User: The target is pyridoxamine 5'-phosphate oxidase.

Target sequence: MVVKLPKMKRPEVDKLLRDQFLCRIAFKGAEYPYIAPFQYVYLKERLYFHFTDYGRKMRLLENDNRVCVEIEQFHPDLREYHFVSLRGALTVVEDPQERAAVIRRMAEDGGAKLSPNFLAAHGLKREEGWSSFTPERPFVIVKLEPWEELGIKSP

Starting binder: HSEWDRFERKAERLYERIKKNGDWRAKDEFRYLFFEALRKSDKLNPDEEVEVPESIYEKFIEAMRLS

This is the structural model for those sequences.
Amino acid sequence: MVVKLPKMKRPEVDKLLRDQFLCRIAFKGAEYPYIAPFQYVYLKERLYFHFTDYGRKMRLLENDNRVCVEIEQFHPDLREYHFVSLRGALTVVEDPQERAAVIRRMAEDGGAKLSPNFLAAHGLKREEGWSSFTPERPFVIVKLEPWEELGIKSP
Amino acid sequence: HSEWDRFERKAERLYERIKKNGDWRAKDEFRYLFFEALRKSDKLNPDEEVEVPESIYEKFIEAMRLS
Repeated sequence: MVVKLPKMKRPEVDKLLRDQFLCRIAFKGAEYPYIAPFQYVYLKERLYFHFTDYGRKMRLLENDNRVCVEIEQFHPDLREYHFVSLRGALTVVEDPQERAAVIRRMAEDGGAKLSPNFLAAHGLKREEGWSSFTPERPFVIVKLEPWEELGIKSP
Repeated sequence: HSEWDRFERKAERLYERIKKNGDWRAKDEFRYLFFEALRKSDKLNPDEEVEVPESIYEKFIEAMRLS
């Protein structure tokens, strides 16, 4: 009495990561993981995030930067779904060119794909708009360096 | 017993919180634990598919359906 869930192939995982923009990140905690939703961009086969430089997530990362990132897509009635889980480490992007490319992509994606309500998640006010999301701001950009991937899909 | 038995004990309370209260934190934790069990199962018996007990799968689907 088992259900057999197909694993996703690499091109299917790649498509899911390109098509989605929200994930959940599970951070290592003292006794329990801390799990929260985040916006990401997928650029050159890597996931990138903008983190504010304060709060529980930053404290948890200073202690242990190993995380689990989950991305999903569901048909509303669950007849079709795709679920990817990535284990890896979050590291701060230090290279100025890499950082700038990510910030530009986030601003483009925000303007094209997201409502103004997402501006607050980046520490921006509505009147600032996505055009103020620039490399000159002191944004903390992190990337996932994955070592383990598991994708499953509807049978 | 198995990784699925350990998951099921933890998952029952989370499932009830999701079903009765729409508890989004319980949903997040349920999903996380489900994937932990999936990974352990897959590592023990690697294949193109991962086997999940039907009762656990049904709870997973219902939990994901609940907003």

Reply: All structures and binding effects discussed here are computed predictions, not measurements.

User: I'm thinking about p.Glu54Val for the binder. Glu54, in helix 3, makes a backbone hydrogen bond with target Met1 and rests against Val3. Worth it?

Reply: Not for binding; no difference is expected, so the parent sequence stays. Val54 keeps the hydrogen bond and lies against target Met1 and Val2. That bond uses only main-chain atoms, which probably explains why the side chain can be swapped.

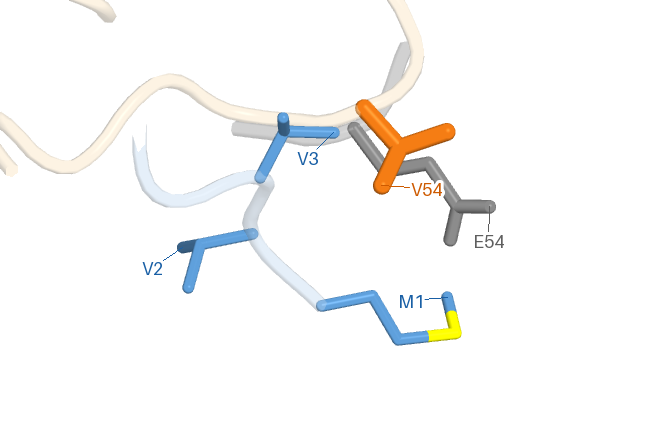
The p.Glu54Val change beside target Met1, Val2 and Val3, with the old side chain gray, the new one orange and target residues blue. Throughout, dashed lines are the polar contacts of just the one model drawn; a bond that most other predictions lack is treated as absent in the text.

User: Tyr32, in binder helix 2, touches target Ala26, Pro33, Ile35 and Cys68. I'd welcome your opinion on whether p.Tyr32Phe pushes predicted affinity up or down.

Reply: Up, and this mutant becomes the parent sequence. Phe32 leaves target Pro33, keeps the other partners and adds Arg24, Ile25 and Glu70. The tyrosine hydroxyl had no hydrogen bond to the target, so removing it may let the ring settle better on this largely nonpolar patch. The gain comes despite binder Glu36 and Lys43 losing their salt bridges.

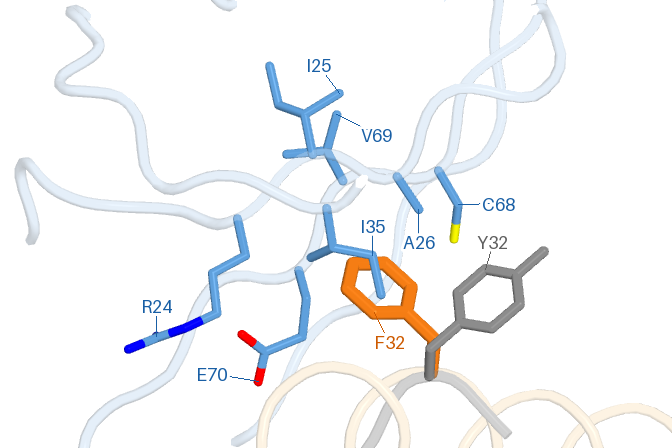
The p.Tyr32Phe change among target Arg24, Ile25, Ala26, Ile35, Cys68 and Glu70.

User: Binder Arg31, in helix 2, forms a salt bridge with target Glu72 but also lies against the like-charged Arg24. True or false: p.Arg31Trp is predicted to bind less tightly than the parent sequence.

Reply: True, far less tightly. Trp31 contacts target Glu70 and Phe83, but the salt bridge is gone, and neighboring binder Phe32 loses Arg24, Ile25 and Glu70. A bulky neutral ring seems a poor match for this acidic spot.

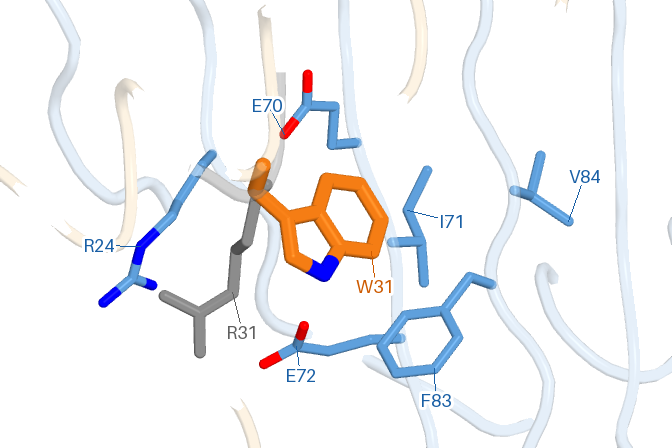
The p.Arg31Trp change near target Arg24, Glu70, Glu72 and Phe83.

User: Does p.Arg31Tyr, replacing that same partner of target Glu72 and Arg24, strengthen modelled binding?

Reply: No, predicted binding gets weaker. Tyr31 touches only target Phe83, and binder Phe32 loses the same contacts as before. Both aromatic mutants suggest that pairing with Glu72 is worth more than escaping the repulsion from Arg24, so Arg31 stays.

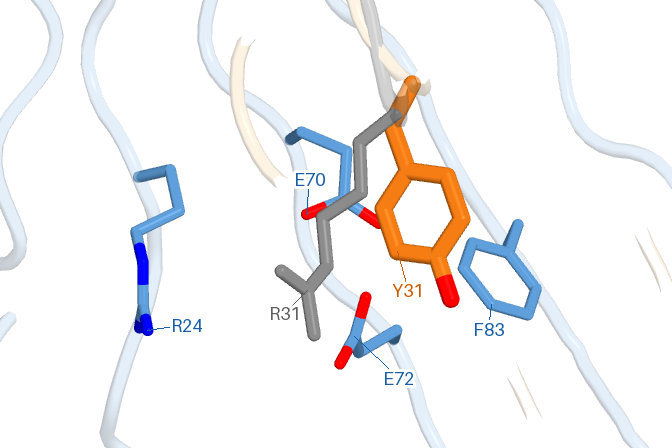
The p.Arg31Tyr change with target Arg24, Glu70, Glu72 and Phe83.

User: Tyr57, in binder helix 3, sits against target Val3 and Leu5 and hydrogen-bonds to Tyr81. Would p.Tyr57Ile be expected to bind less well than the parent sequence?

Reply: Yes, less well in the prediction. Ile57 still meets target Val3 and Leu5 but cannot bond to Tyr81, and binder Ile61 loses touch with target Leu78. Tyrosine probably helps by linking the target's N-terminal strand to Tyr81, which takes both reach and a polar tip.

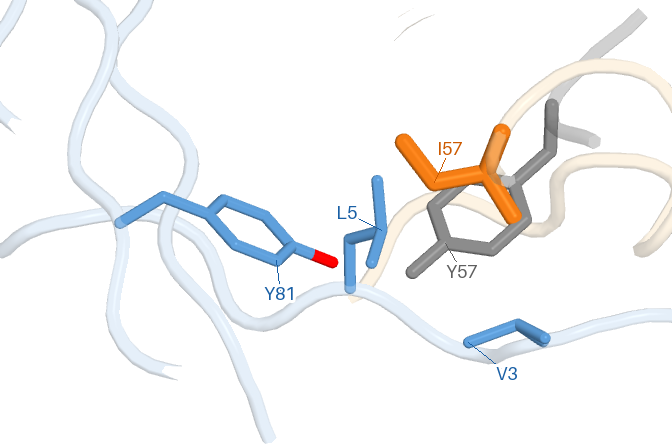
The p.Tyr57Ile change beside target Val3, Leu5 and Tyr81.

User: What about p.Glu54Ala? In the parent sequence, Glu54 touches target Met1 and Val3 and has its backbone bond to Met1. Worth it?

Reply: Not for binding, which is predicted to stay about level, so Glu54 remains. Ala54 gives up target Val3 but keeps both the contact and the bond with Met1. As with valine, the main chain appears to do the useful work.

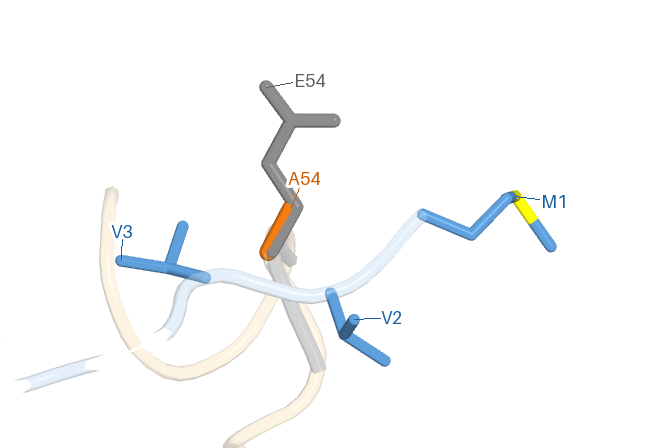
The p.Glu54Ala change next to target Met1, Val2 and Val3.

User: Binder Asp42, in helix 2, makes a salt bridge with target Lys7. Would you say p.Asp42Ala moves predicted affinity up or down?

Reply: Down. Ala42 only grazes target Lys7 and Leu150. A methyl group cannot balance the lysine's charge, so the missing ion pair is the likely cause, even though binder Lys43 regains its salt bridge with target Glu148.

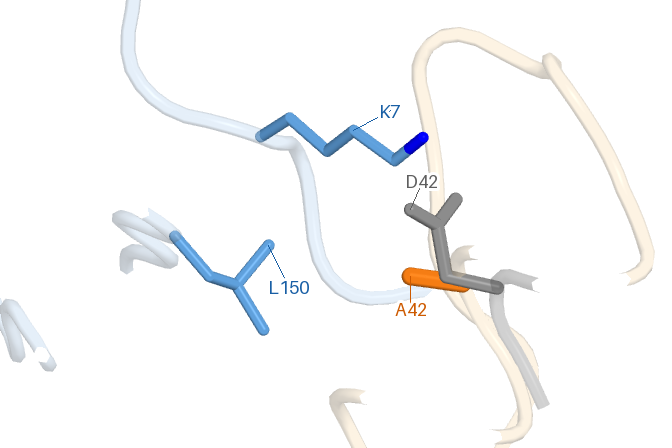
The p.Asp42Ala change near target Lys7 and Leu150.

User: Pro53, at the end of the binder's strand, has only glancing contact with target Met1 and Val2. True or false: p.Pro53Phe binds less tightly than the parent sequence in the model.

Reply: True; a large drop is predicted. The binder adopts a different pose, with Phe53 against target Asn117. Proline's slight contacts don't account for this. Its rigid ring may instead shape the backbone where the strand leads into helix 3.

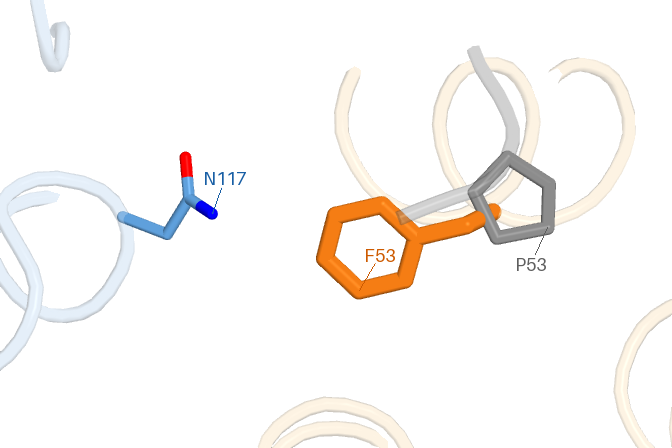
The p.Pro53Phe change and target Asn117, with the old binder laid onto the new pose.

User: Leu38, in binder helix 2, rests on target Ile152. Does p.Leu38Phe strengthen predicted binding?

Reply: No, modelled binding gets much weaker. Phe38 keeps target Ile152 and also reaches Leu5, so the contacts alone don't explain the loss. Perhaps the larger, stiffer ring crowds the space between helix and target, since contacts shift for neighbors such as binder Phe32, which loses target Ile25.

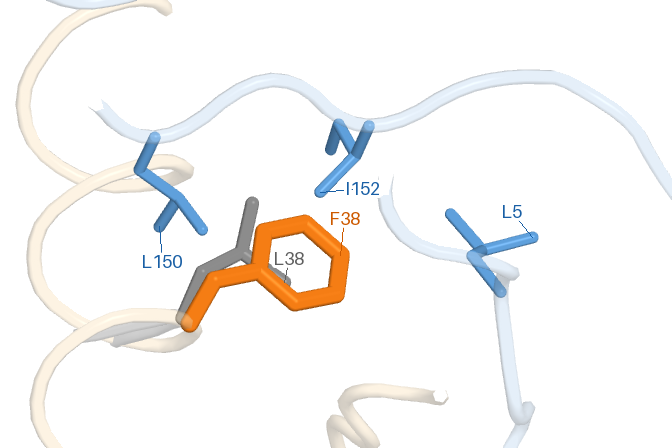
The p.Leu38Phe change among target Leu5, Leu150 and Ile152.

User: Would p.Pro53Ile, replacing the proline that skims target Met1 and Val2, be predicted to bind less well than the parent sequence?

Reply: Yes, far less well. The prediction finds no reliable placement for this mutant, so there are no new contacts to interpret. With both an aromatic and a branched replacement faring badly, proline's backbone constraint is a plausible explanation. A residue can matter while hardly touching the target.

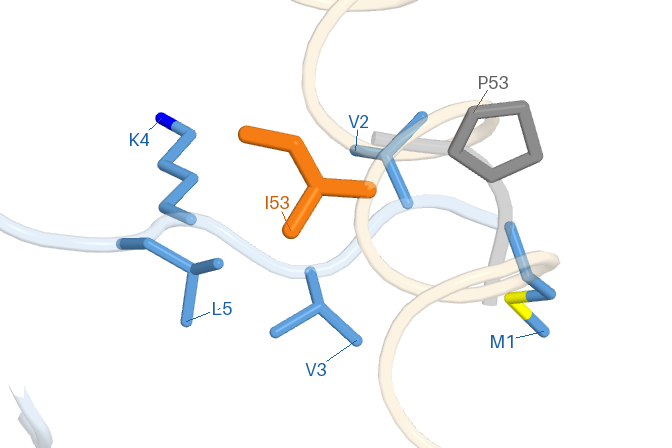
The p.Pro53Ile mutant laid onto the parent sequence's pose, beside target Met1 through Leu5.

User: I'm considering p.Met64Gln. Met64, in binder helix 3, nestles against target Phe74, Leu78 and Phe83. Is it worthwhile?

Reply: Probably not; binding is predicted to fall. Gln64 retains only a faint contact with target Leu78. Glutamine is close to methionine in length, but its amide favors water or hydrogen-bond partners, which likely makes it unsuited to this hydrophobic cluster.

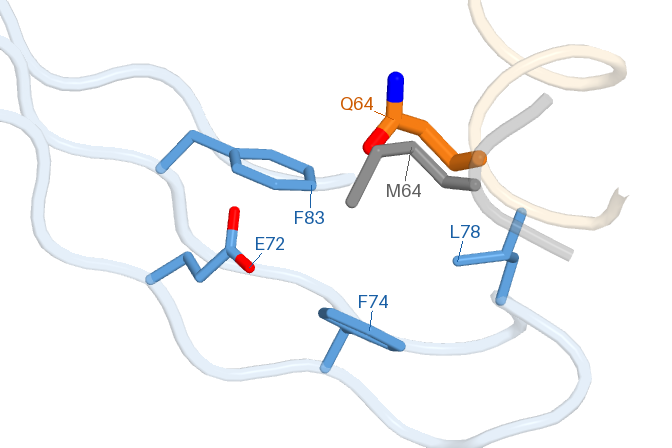
The p.Met64Gln change with target Phe74, Leu78 and Phe83.

User: Binder Arg65, also in helix 3, leans on target Leu78. What's your view: does p.Arg65Asn send predicted affinity up or down?

Reply: Down. Asn65 still touches target Leu78, so the local contacts offer little explanation. Farther away, binder Phe35 loses target Val84, and binder Arg39 loses its bond to the backbone of target Ser85. Arginine's length, its charge near target Asp77, or its greater liking for a helix might matter.

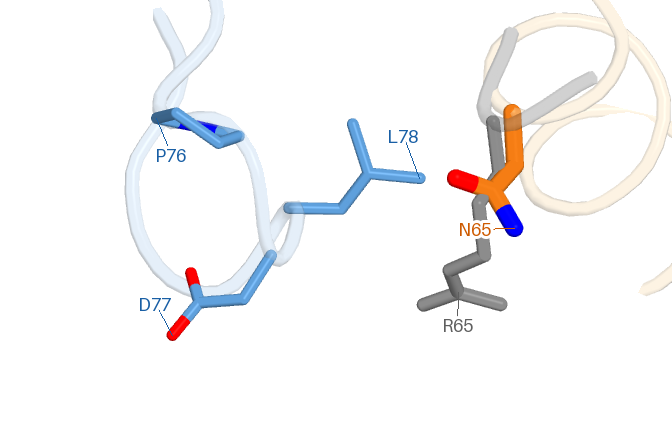
The p.Arg65Asn change beside target Pro76, Asp77 and Leu78.

User: Val52, in the binder's strand, pairs backbone to backbone with target Val3. True or false: p.Val52Ala is expected to bind less tightly than the parent sequence.

Reply: True, and the predicted loss is large, with no trustworthy pose emerging. Alanine has the same main-chain bonding groups, but it is smaller and favors strands less than a beta-branched residue does. It may fail to hold the binder's strand in shape for pairing.

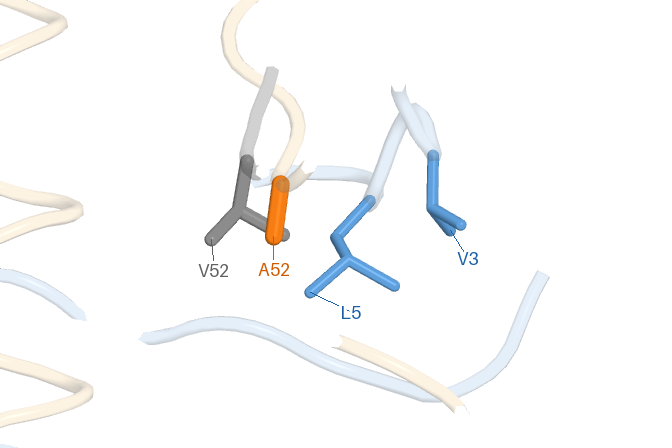
The p.Val52Ala mutant laid onto the parent sequence's pose, near target Val3 and Leu5.

User: Back to binder Tyr57, which touches target Val3 and Leu5 and bonds to Tyr81. Does p.Tyr57Asn strengthen binding in the model?

Reply: No, predicted binding weakens. Asn57 keeps only target Val3. Although its amide can form hydrogen bonds, it seems too short to reach Tyr81. Together with the isoleucine mutant, this suggests that neither a smaller nonpolar nor a smaller polar side chain does tyrosine's whole job.

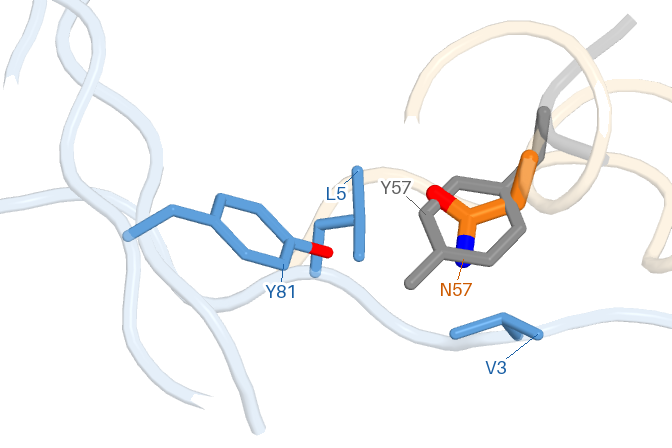
The p.Tyr57Asn change alongside target Val3, Leu5 and Tyr81.

User: Phe60, in binder helix 3, lies against target Phe83. Would p.Phe60Leu be expected to bind less well than the parent sequence?

Reply: Yes, the model has it binding less well. Leu60 makes no consistent contact with the target. Being hydrophobic is apparently not enough here, and the ring's extra reach is probably needed to meet Phe83.

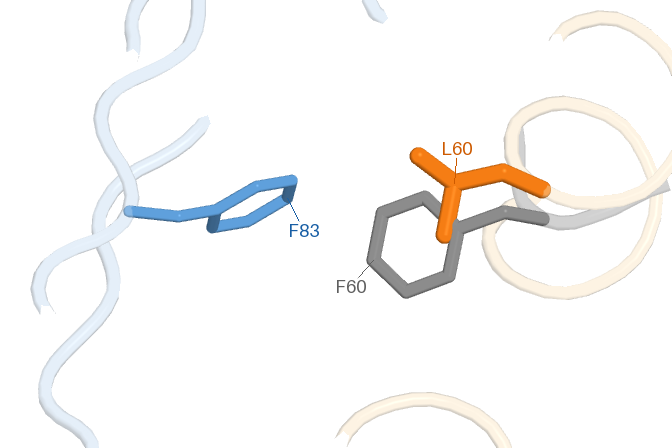
The p.Phe60Leu change next to target Phe83.

User: How about p.Val52Ile, at the binder strand residue whose backbone bonds to target Val3? Worth it?

Reply: Probably, yes. A gain in binding is predicted, and this mutant becomes the parent sequence, carrying Phe32 with it. Ile52 makes the same backbone bond and no new contact, so the contacts don't explain the gain. Isoleucine keeps the beta-branching that alanine lacks, and its extra carbon may support the strand better than valine does.

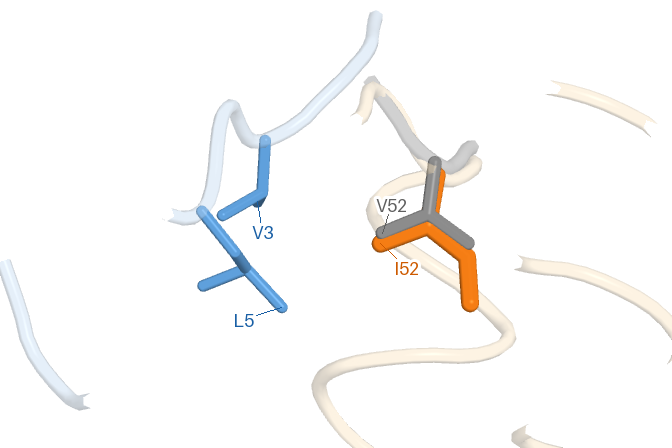
The p.Val52Ile change beside target Val3 and Leu5.

User: In this parent sequence, binder Arg65 just brushes target Pro76, Asp77 and Leu78. Do you think p.Arg65Lys pushes predicted affinity up or down?

Reply: Neither direction, it seems, so Arg65 stays. Lys65 settles against target Asp77 and Leu78. Unlike asparagine, lysine is long, positive and comfortable in a helix. Any of those traits could let it stand in for arginine.

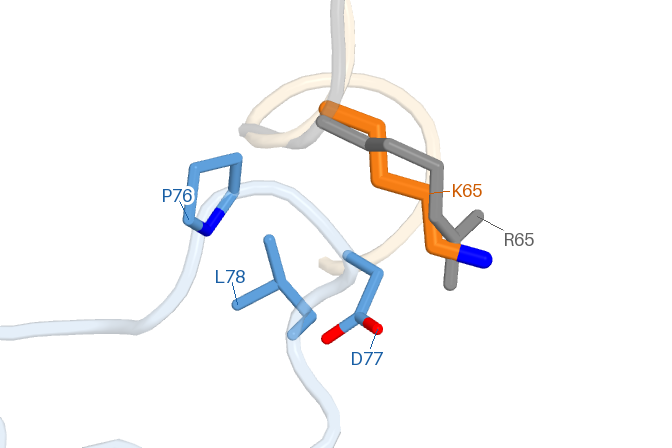
The p.Arg65Lys change near target Pro76, Asp77 and Leu78.

User: Binder Arg39, in helix 2, hydrogen-bonds to the side chain and backbone of target Ser85, forms a salt bridge with Glu148 and lies against the like-charged Arg87. True or false: p.Arg39Gln is predicted to bind less tightly than the parent sequence.

Reply: False; predicted binding is roughly equal, and the change is not carried forward. Gln39 still bonds to target Ser85 and touches Arg87, but loses the backbone bond and the salt bridge. Relief from the repulsion with Arg87 may offset those losses.

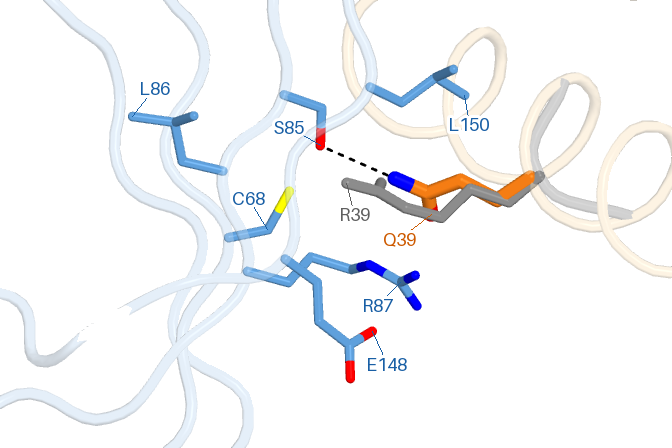
The p.Arg39Gln change among target Ser85, Arg87 and Glu148.

User: Which design comes out best overall?

Reply: The one carrying p.Tyr32Phe and p.Val52Ile. It is predicted to bind far better than the starting binder, and its interface is modelled with confidence.

Final binder: HSEWDRFERKAERLYERIKKNGDWRAKDEFRFLFFEALRKSDKLNPDEEVEIPESIYEKFIEAMRLS

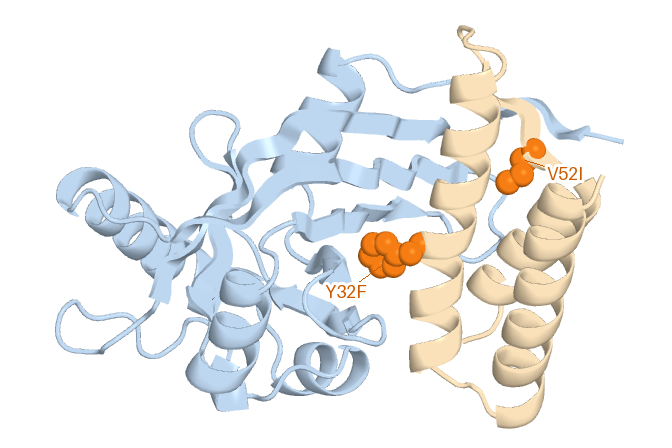
The whole final complex, with the target pale blue, the binder pale orange and the changed side chains, Phe32 and Ile52, as orange spheres.

User: So what does this target want from a binder?

Reply: The predictions favor a strand that pairs with the target's N-terminal segment, from Met1 to Lys7, and helices that cover the nearby nonpolar surface. In that strand, binder position 52 needs a beta-branched side chain, with isoleucine the best tried, followed by proline at 53.

In helix 2, they favor phenylalanine at 32 for the patch around target Ala26, Ile35 and Cys68, and leucine at 38 against Ile152. Binder Phe35 also makes broad contact, though no mutant tests it. Arg31 supplies a positive charge for target Glu70 and Glu72, and Asp42 a negative one for Lys7.

In helix 3, they favor Tyr57 to span target Val3, Leu5 and Tyr81, Phe60 to reach Phe83, and Met64 for the cluster of Phe74, Leu78 and Phe83. There is some freedom elsewhere: binder position 54 accepts valine or alanine, 39 accepts glutamine, and 65 accepts lysine.

The changes predicted to cost most are tryptophan at 31, phenylalanine at 38, alanine at 52 and either replacement of Pro53. The predictions also argue against tyrosine at 31, losing the charge at 42, shrinking 57 or 60, a polar amide at 64, and asparagine at 65.